Tuning a nanobody against glutaredoxin 2

An aspartate stands out at this site on glutaredoxin 2 from Caballeronia. It carries its negative charge on a loop just before a helix that displays leucines, an arginine and a tyrosine, while a neighbouring strand offers its backbone for hydrogen bonding. The binder is a nanobody, numbered sequentially along its chain. The structures and binding effects described here, however plausible, are computed and have not been measured.

Target sequence: MTEEGAPFVLYGRAWCHLCEDMRAELEPIAKRFGVGIQWIDIDEDPLLDARYNERVPVLMLDGIELCHYRLDRDAVHAALRQRRP

Starting nanobody: EVQLVESGGGLVQAGESLRLSCAASGSTSNIAEMGWYRQPPGKQREGVAAILGGDVELYAESVKGRFAISKANAKNTVYLQMNSLRPEDTAVYYCKVYVNNKTYWGQGTQVTVSS

Folding the sequences together gives this model.
């Protein structure tokens, strides 16, 4: 496997200011640490919509929720530092 | 690129069980979602069950308590255990994998439940 990993998962919706804001804040941090972000639009999957509905944006790293609504920069950095195989 | 291999479908009687499996191979680092959708005859495709990062399990209301999703970590394989099958569970079942910001679908496997 030669592709770069994308361990962040960001659940959001189209036309969501908070989702766009969180994504914009996360991208430079993710770039500095050399990791990618997976974006998932919950409106395209009824199972996800039922789970995350009014909670978006929700940020996960390695399957663990770090924050929702607004980016928690300290939580993100702490999680990235602990993320060593 | 990701390749999906589905198996496990068939014809069964109401009340019986089947287990579906779907193995993902290729560029599968950091799979965000593995799951199952189905398309009943003459109807739109609908979500059945999904397993997310952190092993969060999601189920459609119509299958809760009867179906169980699971995965084998080392094999990038997702399973759907379908118990207490009903004729309305008849459908083509599709594996879905979301990885690298792309959705991949299996070819589908027929499940037919007769009364």
């Amino acid at each position: 496997m030669t592709e770069e990993g994308a361990p962040f998962v960001l659940y959001g919706r189209a036309w969501c200011h908070l989702c766009e804001d969180m994504r914009a804040e996360l991208e430079p941090i993710a770039k500095r640490f050399g990791v990618g972000i997976q974006w998932i639009d919950i409106d395209e999957d009824p199972l996800l919509d039922a789970r995350y509905n009014e909670r978006v944006p929700v940020l996960m790293l390695d399957g663990i929720e770090l924050c929702h609504y607004r980016l928690d920069r300290d939580a993100v950095h702490a999680a990235l530092r602990q993320r060593r195989p | 690129e990701v390749q999906l291999v589905e198996s496990g479908g068939g014809l069964v009687q109401a009340g019986e069980s089947l287990r579906l499996s779907c193995a993902a191979s290729g560029s599968t680092s950091n799979i965000a979602e593995m799951g199952w959708y189905r398309q009943p005859p003459g109807k739109q495709r609908e979500g059945v069950a999904a397993i997310l990062g952190g092993d969060v399990e999601l189920y459609a209301e119509s299958v809760k308590g009867r179906f169980a999703i699971s995965k084998a970590n080392a094999k990038n394989t997702v399973y759907l255990q379908m118990n207490s099958l009903r004729p309305e569970d008849t459908a083509v079942y599709y594996c879905k994998v979301y990885v690298n910001n792309k959705t991949y679908w299996g070819q589908g496997t027929q499940v037919t439940v007769s009364s």

That aspartate is the target's D45. In the starting model it forms a salt bridge with the binder's K96 and a hydrogen bond with framework residue Y37, and it lies near the binder's E33. From CDR2, L52 and L58 rest against the target's helix. From CDR3, Y98, N100 and N101 hydrogen-bond along the target's strand at I37, Q38 and W39, and N30 in CDR1 reaches its A6, P7 and Q38. Each mutant is made from the running best and compared with it.

L52F appears inconsequential for predicted binding. This CDR2 leucine lies against the target's L48 and Y52, whereas phenylalanine meets L47 and L48. Nearby, the binder's G54 gains a backbone hydrogen bond to the target's G63, and V56 settles against its R51. The larger ring seems to trade one hydrophobic fit for another, and the starting design remains the running best.

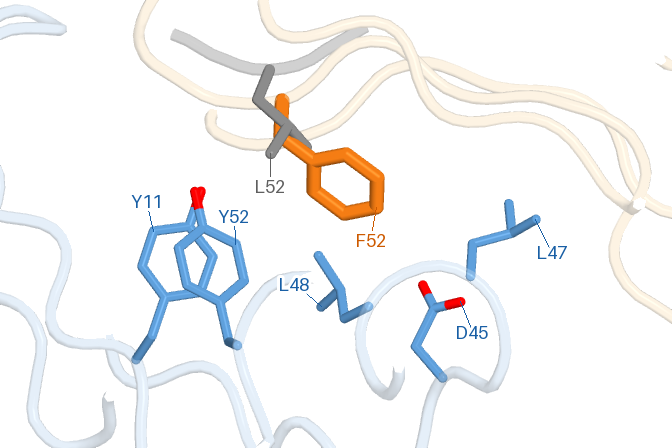
L52F, with the old side chain in gray, the new one in orange and target residues, including L47, L48 and Y52, in blue. Throughout, dashed lines are the polar contacts of just the one model drawn; the text counts only contacts that most of the models share.

Y98L — predicted call: worse. In CDR3, tyrosine hydrogen-bonds to the backbone of the target's W39 and leans on I40. Leucine keeps only the I40 contact, and small gains by the binder's Y37 and N101 do not compensate. A purely aliphatic side chain may be a poor match for this partly polar strand edge, so tyrosine stays.

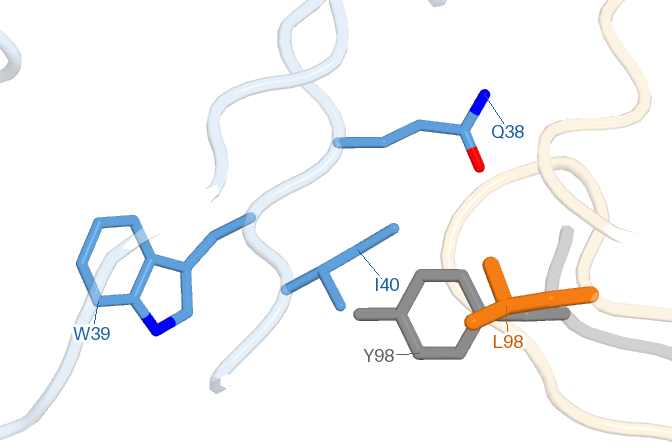
Y98L beside the target's Q38, W39 and I40.

G53M renders the binder more potent at binding the target, according to the prediction. With no side chain, this CDR2 glycine only grazes the target's G63. Methionine extends across V9, D62 and G63, and its long, flexible, nonpolar chain probably covers surface that was left open. The mutant becomes the running best.

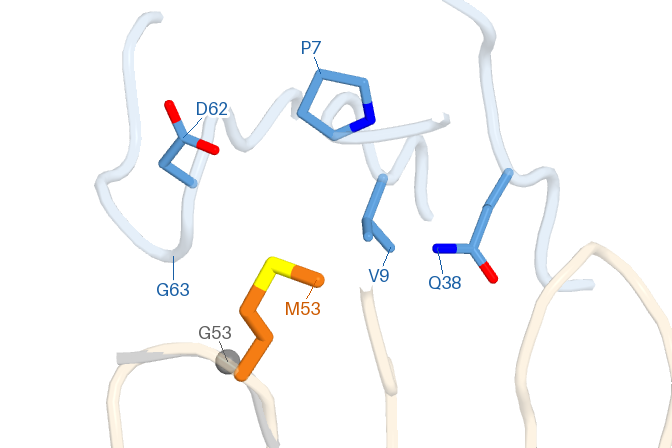
G53M with the target's V9, D62 and G63.

With N101V, modelled binding weakens. The CDR3 asparagine hydrogen-bonds to the backbone of the target's I37 and W39. Valine still touches Q38 and makes a main-chain hydrogen bond to it, but its side chain has no polar atoms. Losing an amide that can both donate and accept along the strand is the likely cost, and N101 is retained.

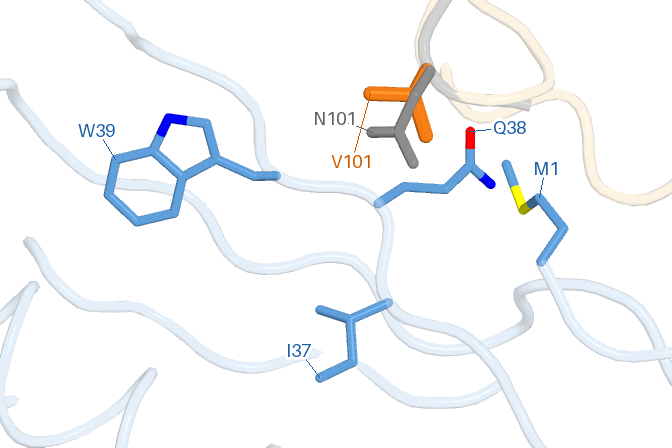
N101V next to the target's I37, Q38 and W39.

A50E appears severely detrimental to predicted binding. The CDR2 alanine just brushes the target's L47, and with glutamate the complex can no longer be placed reliably, so there are no new contacts to read. Plausibly, an acid is unwelcome between a hydrophobic leucine and the target's negative D45. The mutation is dropped.

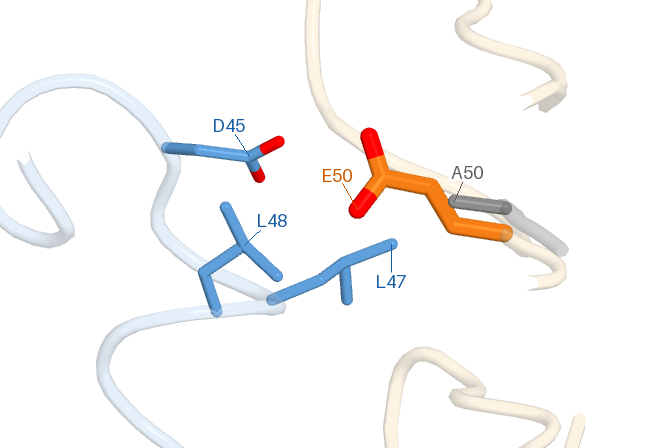
A50E near the target's D45, L47 and L48.

A50F — computed call: no real difference. Phenylalanine turns the faint touch into full contact with the target's L47 and D45, and the binder's Y37 also closes in on D45. However, D45 loses its salt bridge with the binder's K96, along with its unfavorable proximity to E33. Gains and losses may cancel, and alanine stays. Since a large ring fits, the trouble with glutamate was probably charge rather than size.

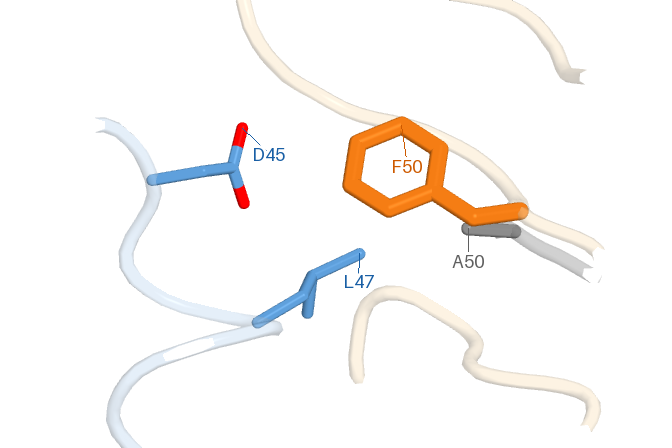
A50F with the target's D45 and L47.

A32W renders the binder far less potent at binding the target in the model. This CDR1 alanine sits at the fringe of the target's V9, Q38 and I40, and the tryptophan mutant yields no trustworthy arrangement of the complex. The indole is probably too bulky for the gap, so a light contact need not mean spare room. Alanine is kept.

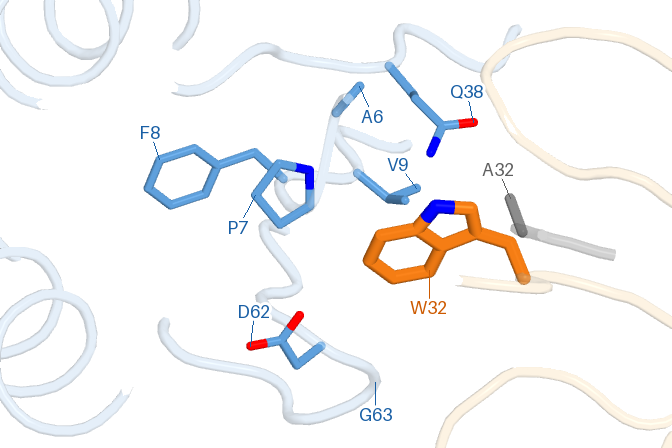
A32W among target residues including P7, V9 and Q38.

With V56Y, predicted binding holds steady. Valine in CDR2 skims the target's R51, while tyrosine lies against M60 instead, and the binder's N30 picks up contact with the target's P7. The ring finds a different partner without an evident advantage, so the running best is unchanged.

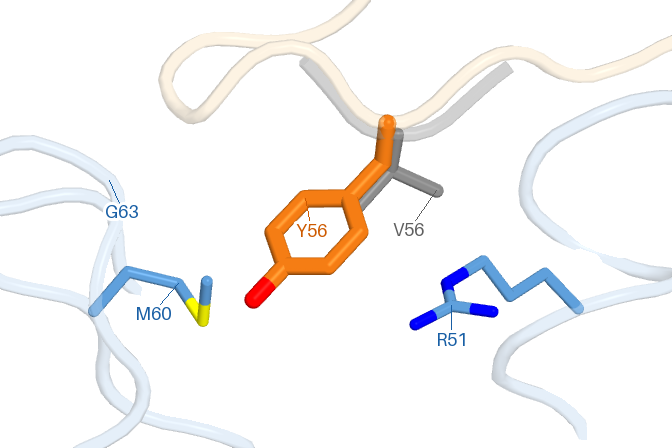
V56Y with the target's R51, M60 and G63.

Y98H appears inconsequential for modelled binding. Like leucine, histidine keeps contact with the target's I40 and loses the hydrogen bond to W39. Elsewhere, the binder's N30 gains contact with the target's P7, and Y37 with D45 and L47. The lost bond alone therefore cannot explain the leucine result; a flat, polar side chain may simply suit this spot better. Tyrosine remains.

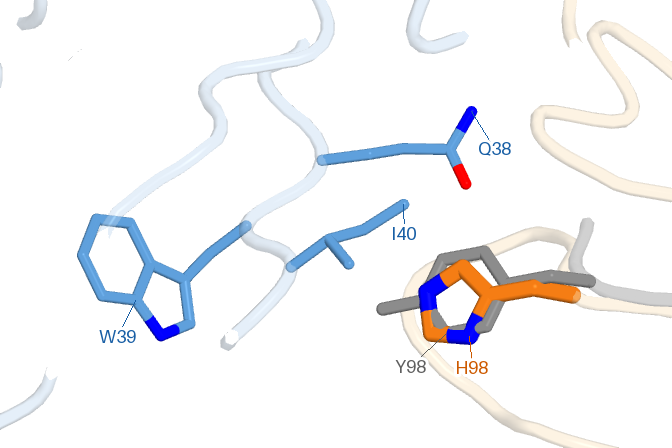
Y98H alongside the target's Q38, W39 and I40.

N100K — predicted call: essentially no difference. This CDR3 position hydrogen-bonds to the target's Q38 through its own backbone, and lysine does the same. A main-chain interaction can survive a change of side chain, which probably explains the tolerance. The mutation is not carried forward.

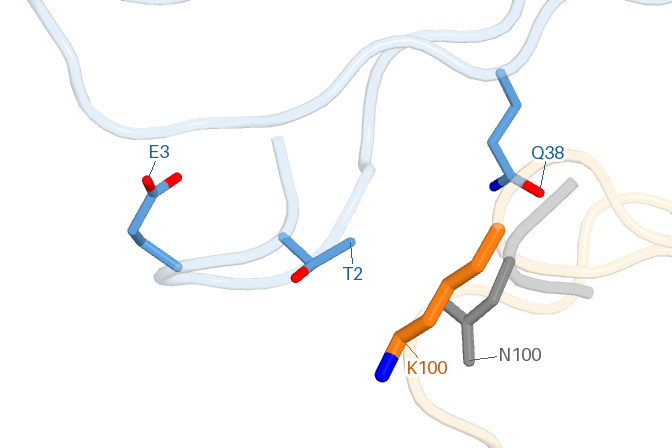
N100K near the target's T2, E3 and Q38.

Y59N renders the binder neither more nor less potent in the computed complex. At this CDR2 position, tyrosine and asparagine both make only glancing contact with the target's L47. The ring seems to contribute little to the interface, and the running best stands.

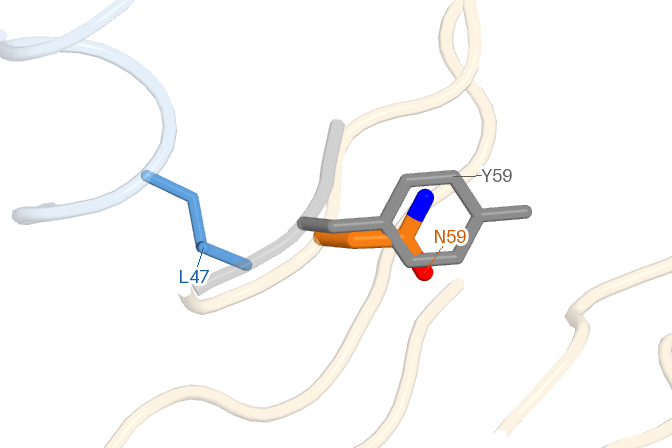
Y59N and the target's L47.

With L58P, predicted binding weakens sharply. In the running best, this CDR2 leucine nestles against the target's L47 and R51, but the proline mutant has no dependable binding position. Proline shortens the hydrophobic reach and constrains the backbone, and either effect could unseat the contact with the helix. Leucine stays.

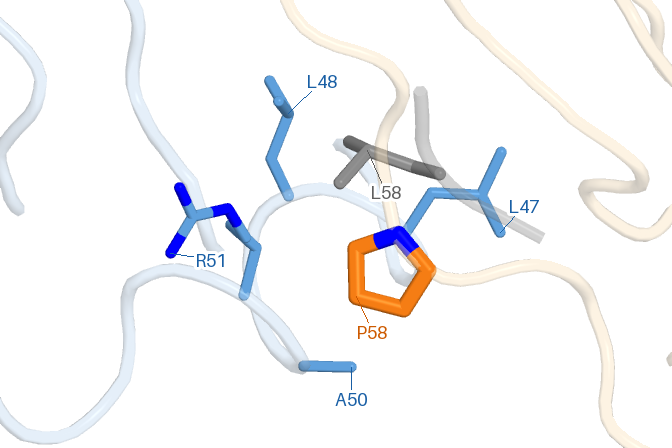
L58P laid onto the earlier design's pose, with the target's L47, L48 and R51.

M53Q appears inconsequential for computed binding. Where methionine presses against the target's V9, D62 and G63, glutamine only brushes them and P7. The looser contacts do not explain the even result, though they suggest that a long, neutral side chain may be enough to improve on glycine. Methionine is retained.

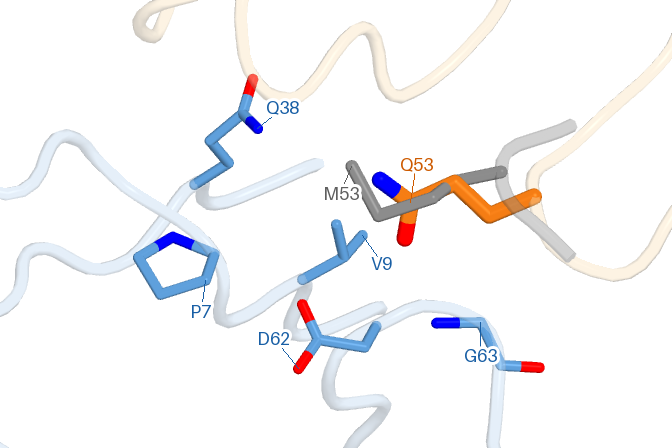
M53Q with the target's P7, V9, D62 and G63.

V56L — predicted call: better. Leucine reaches one carbon farther than valine and turns a marginal touch on the target's R51 into close contact. Although arginine ends in a charge, its hydrocarbon stem makes a good partner for an aliphatic side chain, which may account for the gain. L56 joins M53 in the running best.

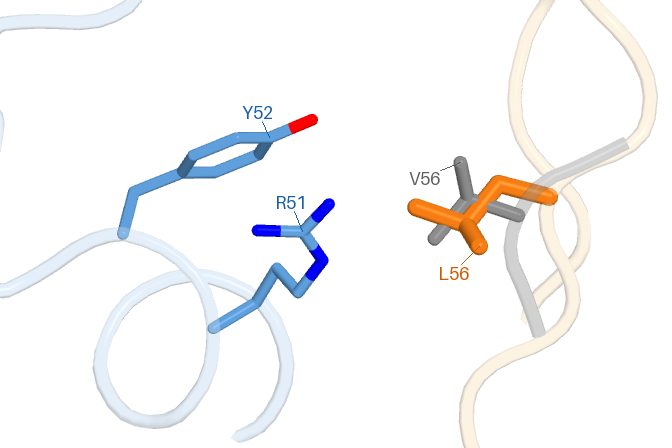
V56L beside the target's R51 and Y52.

L58H renders the binder much less potent at binding the target, as modelled. The leucine's fit against the target's L47 and R51 again gives way to a complex that cannot be positioned with confidence. Histidine lacks proline's backbone constraint, so the two results together suggest that leucine's hydrophobic shape is itself important. The mutation is discarded.

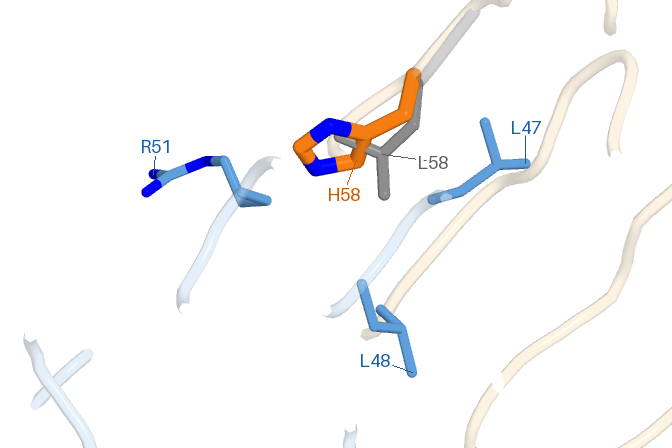
L58H overlaid on the earlier design's pose, with the target's L47, L48 and R51.

With E33L, predicted binding improves. The CDR1 glutamate holds a negative charge close to the target's D45. Leucine removes that pairing and lies against the target's L48, while the binder's Y37 gains contact with L47. Relief of repulsion and added hydrophobic contact may both help, though this mutant cannot separate them. It becomes the running best.

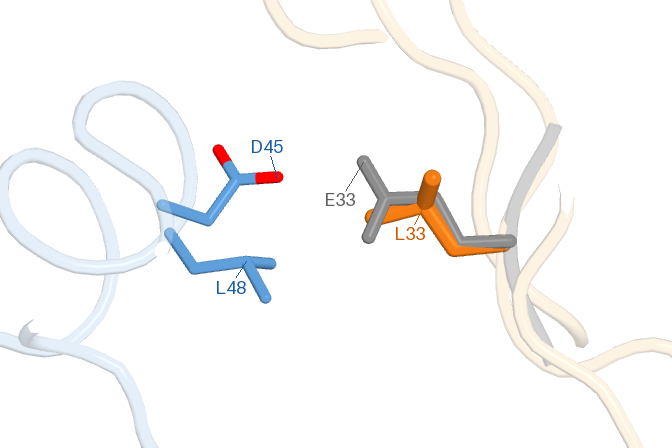
E33L with the target's D45 and L48.

Y98N appears inconsequential for predicted binding. Asparagine gives up the hydrogen bond to the target's W39 and only skims Q38 and I40, so the contacts do not explain why nothing is lost overall. Both polar replacements are tolerated here while leucine is not, hinting that polarity matters more than a ring. Tyrosine is kept.

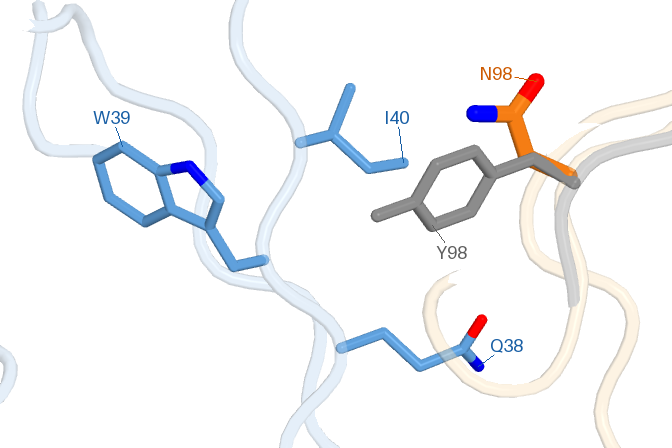
Y98N next to the target's Q38, W39 and I40.

L33G — computed call: worse. Glycine loses leucine's hold on the target's L48 and makes no stable contact of its own. The binder's Y98 also shifts, leaving the target's W39 backbone to hydrogen-bond with D45 and touch L48. Because glycine is uncharged too, leucine probably does more than remove a repulsion, filling space and perhaps steadying Y98. L33 stays.

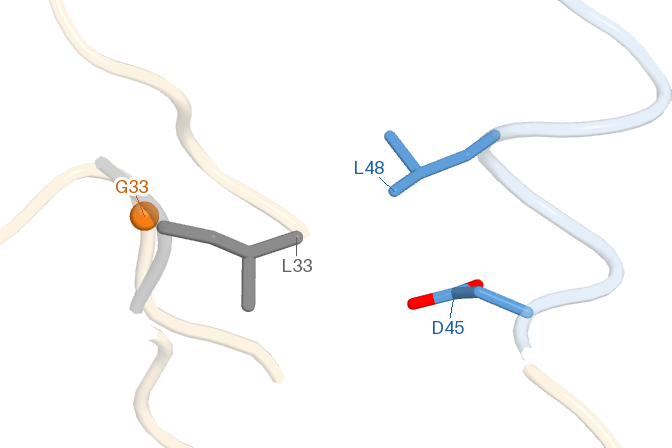
L33G near the target's D45 and L48.

L56I renders the binder neither more nor less potent in the prediction. Isoleucine replaces leucine's close contact with the target's R51 by light touches on R51, Y52 and M60. An aliphatic chain larger than valine may thus matter more than the exact fit on R51. The running best keeps leucine.

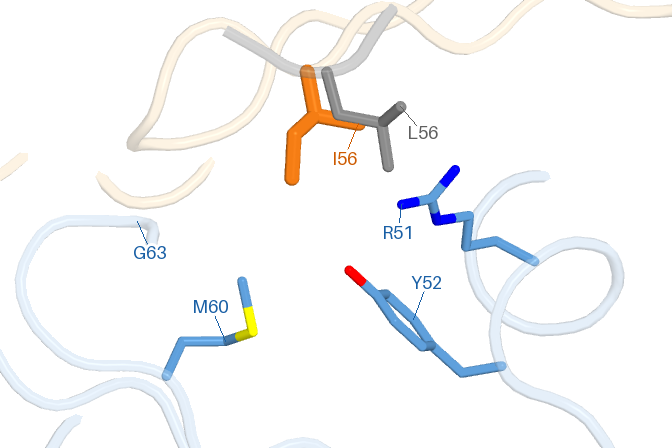
L56I with the target's R51, Y52 and M60.

The best design overall is E33L/G53M/V56L. It is predicted to bind far better than the starting nanobody, and its interface is modelled with confidence.

Final nanobody: EVQLVESGGGLVQAGESLRLSCAASGSTSNIALMGWYRQPPGKQREGVAAILMGDLELYAESVKGRFAISKANAKNTVYLQMNSLRPEDTAVYYCKVYVNNKTYWGQGTQVTVSS

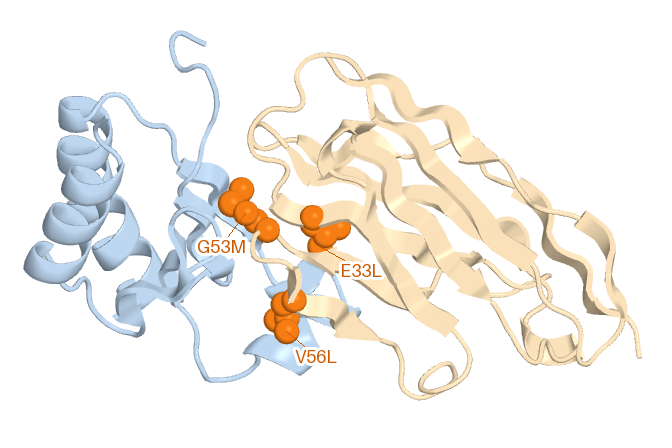
The whole final complex, with the target in pale blue, the binder in pale orange and the side chains that differ from the start as orange spheres.

Against this target, the predictions favor hydrophobic cover for the helix. The binder's L58, against the target's L47 and R51, tolerates neither replacement tried. Leucine at binder position 33 meets the target's L48, leucine or isoleucine suits position 56 near R51, and position 52 accepts leucine or phenylalanine. Position 53 does best with a long, neutral side chain, methionine or glutamine, directed at the target's V9, D62 and G63.

Along the target's strand, the predictions favor polar partners: asparagine at binder position 101 for the I37 and W39 backbone, and tyrosine, histidine or asparagine at 98. Positions 59 and 100 look more permissive. The binder's N30, Y37 and K96 are never mutated, but in the final model N30 still holds the target's A6 and Q38, and the other two engage D45.

The choices to avoid, by these predictions, are acids at binder positions 33 and 50 near the target's D45, glycine at 33, a bulky ring at 32, proline or histidine at 58, and purely aliphatic side chains at 98 and 101.